User: Which surface of 7,8-dihydroneopterin aldolase does this nanobody cover?

Target: MDIVYIRDLRIDTIIGIYDWEREVRQTVSIDLEMATDIRQAAATDDIQYALNYKAVSKRLISYVENRNALLVETLAEELAALIREEFQVPWLRLRLSKPGAVRGSRDVGLIIERGTKPAQASSE

Starting nanobody: QLQLVESGGGLVQAGGSMRLSCAASRNIDDLIAGWHRQAPGKQRELVAKIYKDQTSYADSVKGRFTISRDNTKNTVYLQMNSLKVEDTAVYYCAAFDMEDRQEYWGQGTQVTVSS

The predicted pose of the binder on its target:
Amino acid sequence: MDIVYIRDLRIDTIIGIYDWEREVRQTVSIDLEMATDIRQAAATDDIQYALNYKAVSKRLISYVENRNALLVETLAEELAALIREEFQVPWLRLRLSKPGAVRGSRDVGLIIERGTKPAQASSE
Amino acid sequence: QLQLVESGGGLVQAGGSMRLSCAASRNIDDLIAGWHRQAPGKQRELVAKIYKDQTSYADSVKGRFTISRDNTKNTVYLQMNSLKVEDTAVYYCAAFDMEDRQEYWGQGTQVTVSS
């Protein structure tokens, strides 16, 4: 199983349930791992067969910037569903961090896995 | 615990300028800070808010007031220009600490604008 990944994609959004939080934009960070098969793109050297991580990144940015979710859990579930459905990603692992939640930490957030990992191809 | 102490208020003629300061007892880098005001017999209202490099203002003060901060001095400022009699109020510094999810308030400083 091959992975295409995006690491530490920083996006400003409104996040949180408190009135003060609804009035400012906070930075969230996304790590995303997406199951794929790179073999056809590699064999053909043709971009049409590669997972378009630029398009994935743009979609994440536009969605997160405008979603203004109350909960990080909600945002993470919606992002996972959106990427799996729109980019035909069979499995992904998503890390979503809310900066400033704990003084002294690098980040605090959640990790979810969604979908089904493709079975490793067996030689027949 | 966070303590906030306002200063710089007083009497000023209409059309004049005044700068309010809010000294915090600790580092303010991660705080949402702001200025509110309450005129006699009125509800307290938000005047300006700052979070990192983001600022916002009530419509009644846009173009006349500027909020800023100096993280090295743990201080939030409100520069008030083109003051009007309607700006007469007690001005409160406030901050929200997202880690402990608590609101903190200063004691207030009186601003009086005379015609």

Expert: It covers a short helix and its flanks, from target Tyr18 to Gln26, plus a loop carrying target Val102 and Arg103. Binder Ile32, Lys49, Ala94, Phe96 and Glu103 gather around target Trp20. Numbering is sequential along each chain, with no antibody scheme. All structures and outcomes here are predictions drawn from modelled interfaces, not measurements.

User: What happens with F96I and E99V in the binder's CDR3?

Expert: The calculation is about indifferent, so the start remains the incumbent. Ile96 keeps target Tyr18 and Trp20 and adds Glu21. Val99 gives up the salt bridge to target Arg103 and rests against Ala101, Val102 and Val108, while binder Asp97 also loses its bridge. New packing may offset the lost charge pairs.

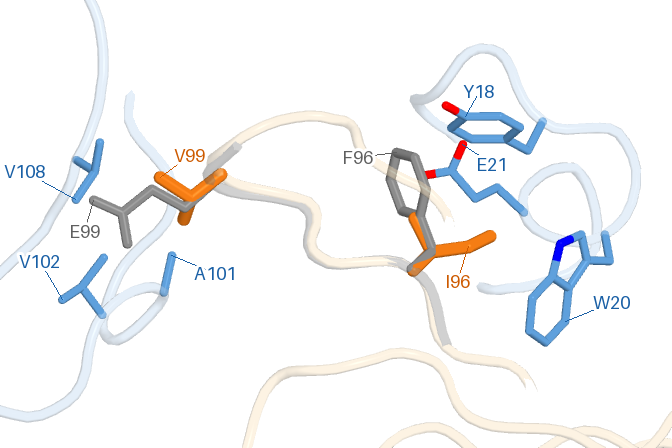
F96I and E99V (old side chains gray, new orange) with target Tyr18, Trp20 and Val102 (blue), the old binder laid onto the new pose. These views use one predicted model apiece and draw its polar contacts as dashes; the description keeps to bonds found in a majority of the models.

User: And D30N, Y51R and Q54S?

Expert: That variant is disfavored and has no reliable placement. Binder Asp30 has no steady contact to lose, but in CDR2, Tyr51 covers target Val24 and Gln26, and Gln54 hydrogen-bonds to the backbone of target Arg25. Arginine may suit that patch poorly, and serine may fall short.

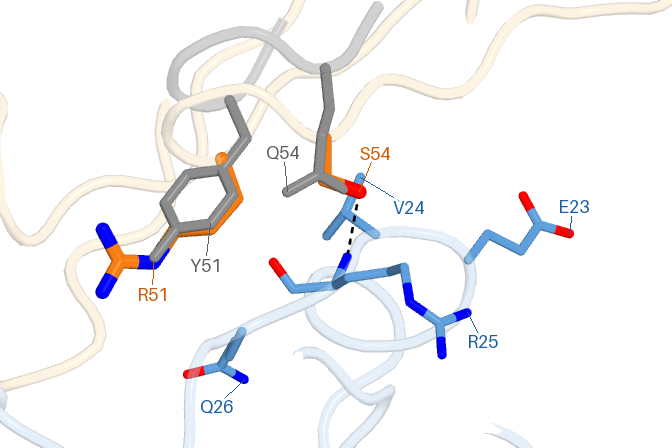
Y51R and Q54S near target Val24, Arg25 and Gln26.

User: What about R101Y with E103R?

Expert: The calculation strongly disfavors them and cannot place the binder confidently. The mutations remove binder Arg101, which lies against target Tyr18, and binder Glu103, which hydrogen-bonds to target Trp20. Arginine cannot accept a bond from the indole NH, one plausible cost.

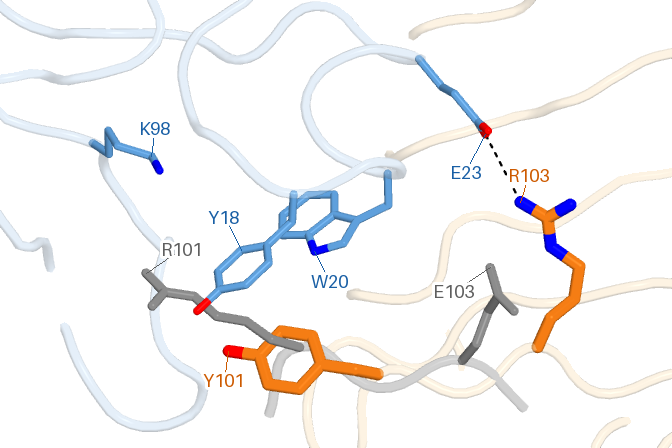
R101Y and E103R near target Tyr18, Trp20 and Lys98.

User: How do F96Y and M98L fare?

Expert: They come out roughly level, and neither is kept. Leu98 touches target Glu21 and Gln26 just as methionine does. Tyr96 holds target Trp20 but loses Tyr18, and binder Lys49 leaves Trp20, so these conservative swaps seem tolerated despite some lost packing.

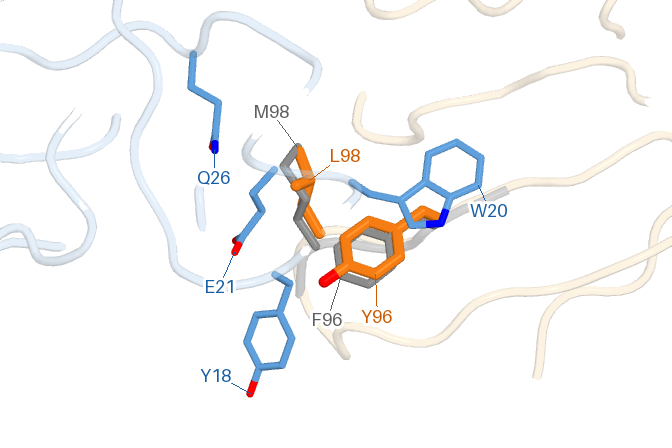
F96Y and M98L with target Tyr18, Trp20, Glu21 and Gln26.

User: What of A33I, D97Q and E103F?

Expert: These are heavily disfavored, with no dependable pose. In the incumbent, Ala33 grazes target Trp20, Asp97 pairs with target Arg103, and Glu103 bonds to the tryptophan. Losing both acids could matter, as could crowding from isoleucine.

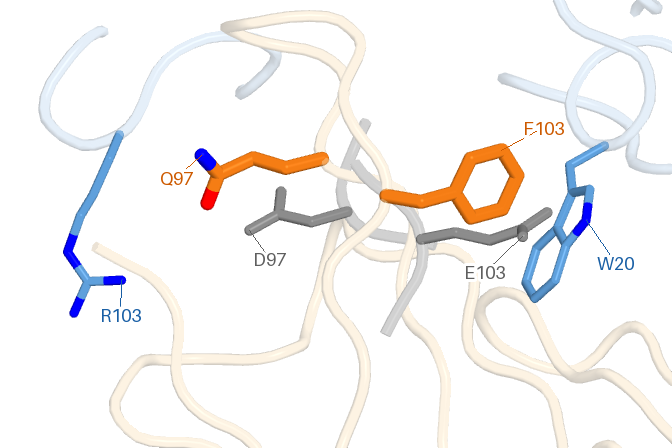
D97Q and E103F with target Trp20 and Arg103.

User: And K52R, Q54S and M98L?

Expert: The calculation disfavors the set and leaves its position uncertain. Binder Lys52 makes no steady contact, and Leu98 is tolerated in an earlier variant. Suspicion therefore falls on shortening Gln54, which reaches the backbone of target Arg25, though that mutation is not isolated.

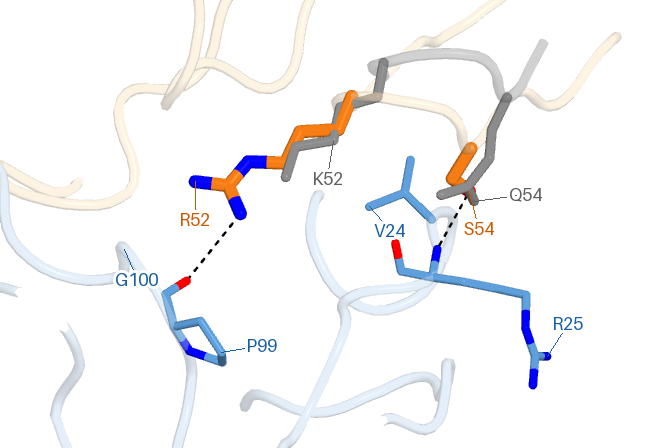
K52R and Q54S with target Val24, Arg25, Pro99 and Gly100.

User: What do I32V, Y51F and E103F do?

Expert: They are strongly disfavored, and the new contacts cannot be trusted. Valine trims binder Ile32, which sits against target Trp20 and Val24, and Phe51 drops a hydroxyl. Phe103 again cannot reproduce glutamate's hydrogen bond to target Trp20, a possible shared cause.

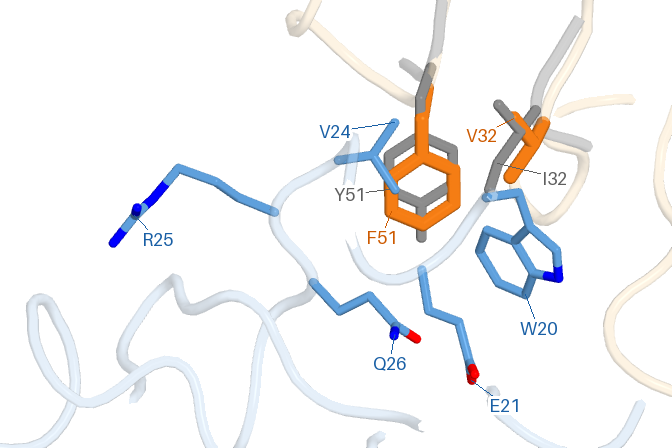
I32V and Y51F beside target Trp20, Val24 and Gln26.

User: How about Y51T, Q54E and R101Y?

Expert: This combination is disfavored by a wide margin, without a settled pose. Threonine probably covers less of target Val24 and Gln26 than binder Tyr51 does. The binder residues facing target Arg25 and Tyr18 also change charge, so the cause stays open.

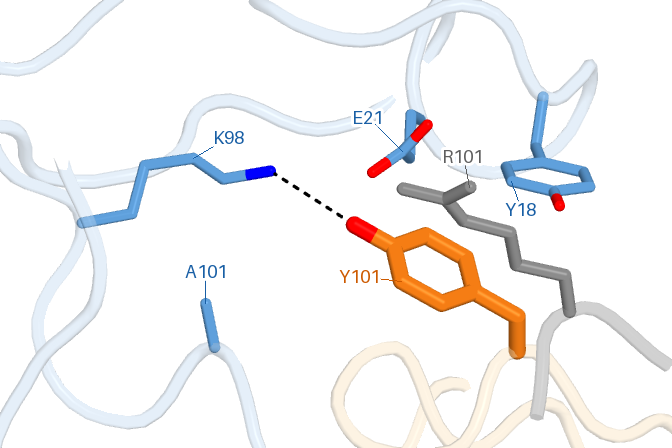
R101Y near target Tyr18, Glu21 and Lys98.

User: And Q54S with M98H?

Expert: The calculation sharply disfavors the pair and finds no convincing placement. Besides shortening the binder's reach to target Arg25, it replaces flexible Met98, which lies along target Glu21 and Gln26. Since leucine is tolerated there, a rigid polar ring may fit less well than an aliphatic chain.

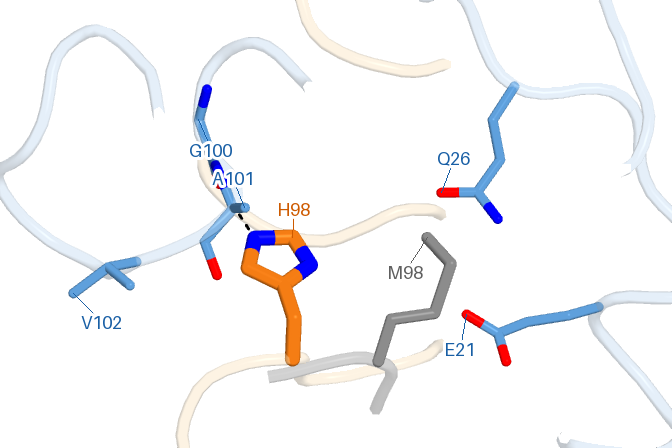
M98H near target Glu21, Gln26 and Ala101.

User: What happens with K49I, F96I and E99V?

Expert: This variant is strongly favored and becomes the incumbent. In CDR2, Lys49 touches only target Trp20, whereas Ile49 meets both Trp20 and Val24. Ile96 again adds target Glu21, and Val99 lies on target Ala101 and Val102. The CDR3 salt bridges to target Arg103 disappear, but binder Asn27 now hydrogen-bonds to that residue, and Asp30 to its backbone.

F96I and E99V without K49I are about neutral, so K49I makes the difference in this background. The likely reason is that isoleucine fits this hydrophobic patch without the cost of partly burying a charge.

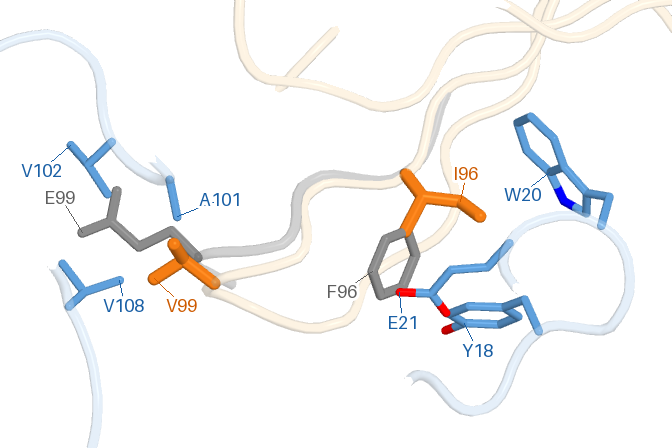
F96I and E99V with target Tyr18, Trp20, Ala101 and Val102, the old binder laid onto the new pose.

User: From there, what about I32F, S56W and V99F?

Expert: They are strongly disfavored. Phe32 keeps isoleucine's partners and adds target Gln26, and Trp56 leans on target Glu23, which serine only brushes. Phe99 leaves target Ala101 and Val102 for Val108. The rings may be too bulky, but the contacts alone do not explain so large a drop.

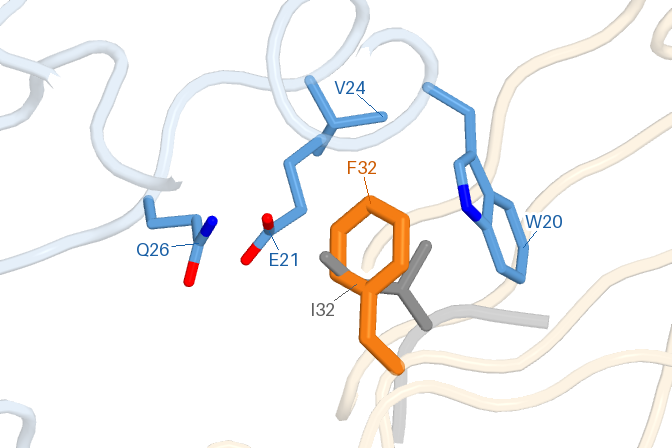
I32F with target Trp20, Glu21, Val24 and Gln26.

User: And N27Q with I96K?

Expert: The calculation heavily disfavors them, yielding no trustworthy pose. Lysine brings a charge to where binder Ile96 nestles against target Tyr18 and Trp20, which may be costly even with Glu21 nearby. Lengthening binder Asn27 could also upset its bond to target Arg103.

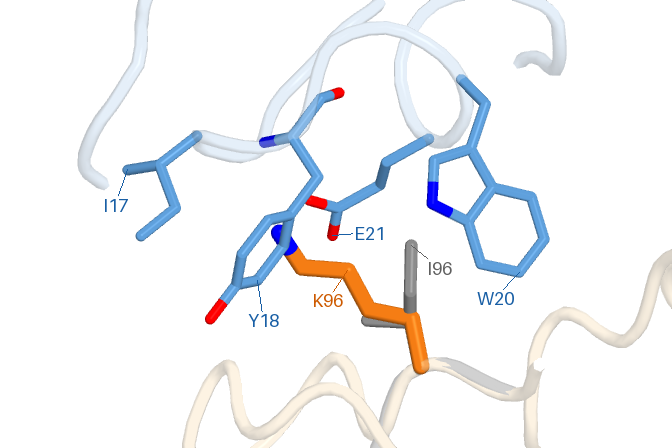
I96K with target Tyr18, Trp20 and Glu21, the variant laid onto the earlier design's pose.

User: How do D30N, A33V and Q54S compare?

Expert: They are disfavored. Asn30 bonds to the backbone of target Gly100 instead of Arg103, and Val33 still only skims target Trp20. Ser54 keeps target Val24 but loses Arg25. Binder Asn27 also loses its hydrogen bond, and Ile32 slips off target Trp20 and Val24, suggesting a disturbance beyond the mutated sites.

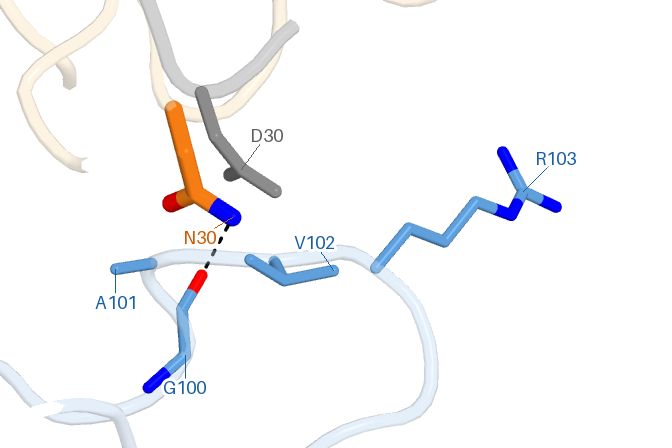
D30N beside target Gly100, Ala101 and Arg103.

User: What about I49L, A94Y and M98E?

Expert: These are strongly disfavored, and the binder's placement is unresolved. Binder Ile49 and Ala94 both touch target Trp20, so reshaping one and greatly enlarging the other may crowd it. Glu98 also puts an acid near target Glu21, which Met98 now only grazes.

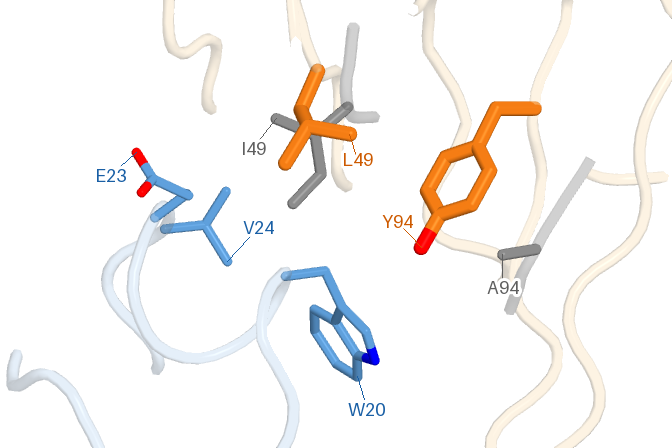
I49L and A94Y with target Trp20, Glu23 and Val24.

User: And Q54E, I96F and V99E?

Expert: The calculation disfavors them by a large margin, with no firm pose. Two mutations restore starting residues facing target Trp20 and Val102, while Glu54 replaces the amide that bonds to target Arg25's backbone. Ile49 may need Ile96 and Val99 alongside it, or Glu54 may be harmful; this variant cannot tell those apart.

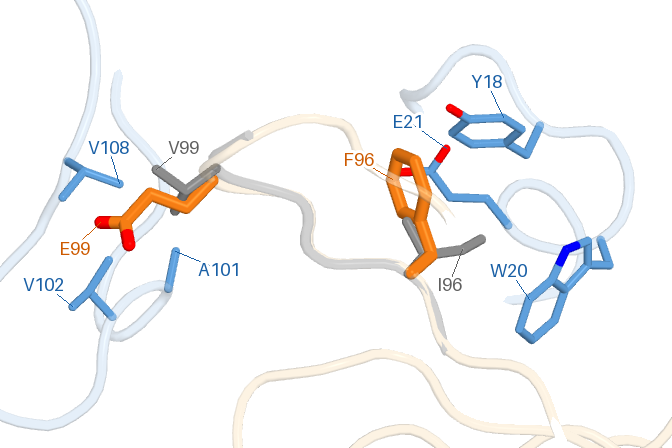
I96F and V99E with target Trp20, Ala101 and Val102, the variant laid onto the earlier design's pose.

User: What do N27Y and D30T do in CDR1?

Expert: The pair is favored, and both carry forward into a new incumbent. The hydrogen bonds these positions make to target Arg103 give way to packing: Tyr27 lies against that arginine, and Thr30 against both it and target Ala101. An aromatic ring can suit arginine's flat charged group, and threonine offers a methyl to alanine, though neither mutation can be credited alone.

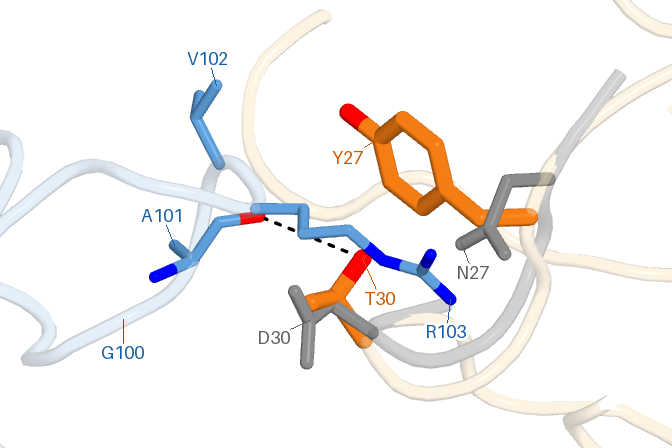
N27Y and D30T with target Ala101, Val102 and Arg103.

User: How about Y27R, D29Y and V99P?

Expert: That set is strongly disfavored. The incumbent's Asp29 forms a salt bridge with target Arg103, whereas Tyr29 finds no steady partner and Arg27 puts a positive charge beside that arginine. Pro99 keeps target Ala101 and Val102 and adds Val108, so electrostatics seems the likelier problem.

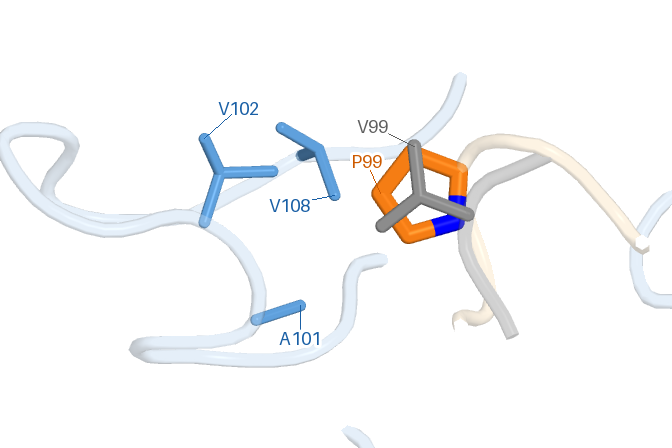
V99P with target Ala101, Val102 and Val108.

User: And Y27I, D29N and I49F?

Expert: The calculation sharply disfavors these. Ile27 still touches target Arg103, but neutral Asn29 loses the salt bridge. Phe49 meets target Trp20, Glu23 and Val24 as isoleucine does, while binder Gln54 loses Val24. The missing charge, the lost tyrosine ring or extra bulk at position 49 could each contribute.

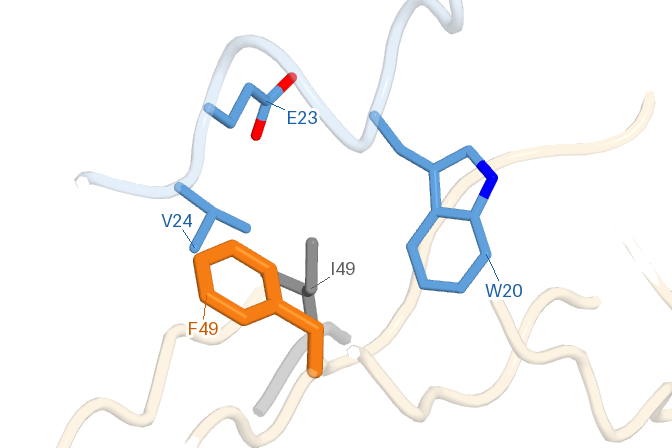
I49F with target Trp20, Glu23 and Val24.

User: What about A33W with E103I?

Expert: They are heavily disfavored. Trp33, like alanine, hardly reaches target Trp20. Ile103 touches target Tyr18 and Trp20 but loses the hydrogen bond, and binder Ile49 comes off target Val24. Every variant replacing binder Glu103 is strongly disfavored, which suggests the bond matters, although each carries other mutations.

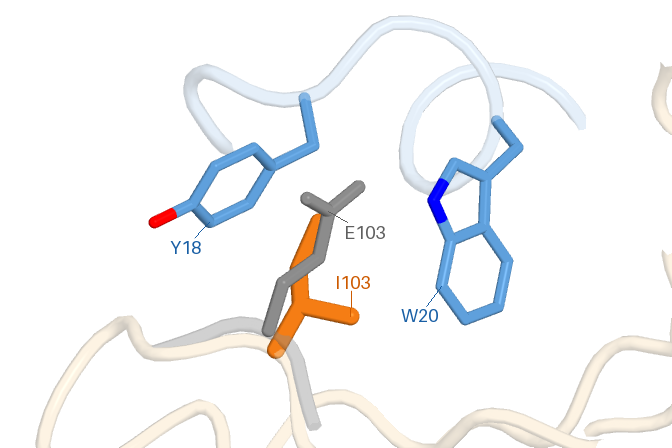
E103I with target Tyr18 and Trp20.

User: Which design comes out best overall?

Expert: The incumbent carrying N27Y, D30T, K49I, F96I and E99V is strongly favored over the start, and its interface is predicted with confidence.

Final nanobody: QLQLVESGGGLVQAGGSMRLSCAASRYIDTLIAGWHRQAPGKQRELVAIIYKDQTSYADSVKGRFTISRDNTKNTVYLQMNSLKVEDTAVYYCAAIDMVDRQEYWGQGTQVTVSS

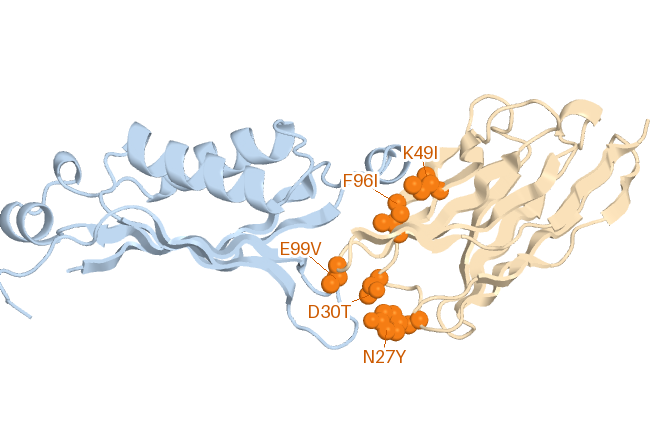
The whole final complex, with the target pale blue, the binder pale orange and side chains that differ from the start as orange spheres.

User: So what does this target want from a binder?

Expert: The predictions favor compact hydrophobic side chains around target Trp20 and Val24. Binder Ile49 has the clearest support, joined at the tryptophan by Ile32, Ala94, Ile96 and framework His36 and Leu46. Binder Tyr51 and Met98 cover target Gln26.

At the target loop, they favor binder Tyr27 and acidic Asp29 against Arg103, with small Thr30 and Val99 against target Ala101. They also favor keeping the polar links: binder Glu103 to target Trp20, Gln54 to target Arg25's backbone, and Arg101 to target Tyr18 and Glu73.

They disfavor variants that add bulk or positive charge around target Trp20, put a positive charge beside target Arg103, shorten binder Gln54, or remove the acids at binder positions 29 and 103. Because the mutations come in groups, these preferences are inferences, but they point toward close fit and retained polar partners rather than simply larger side chains.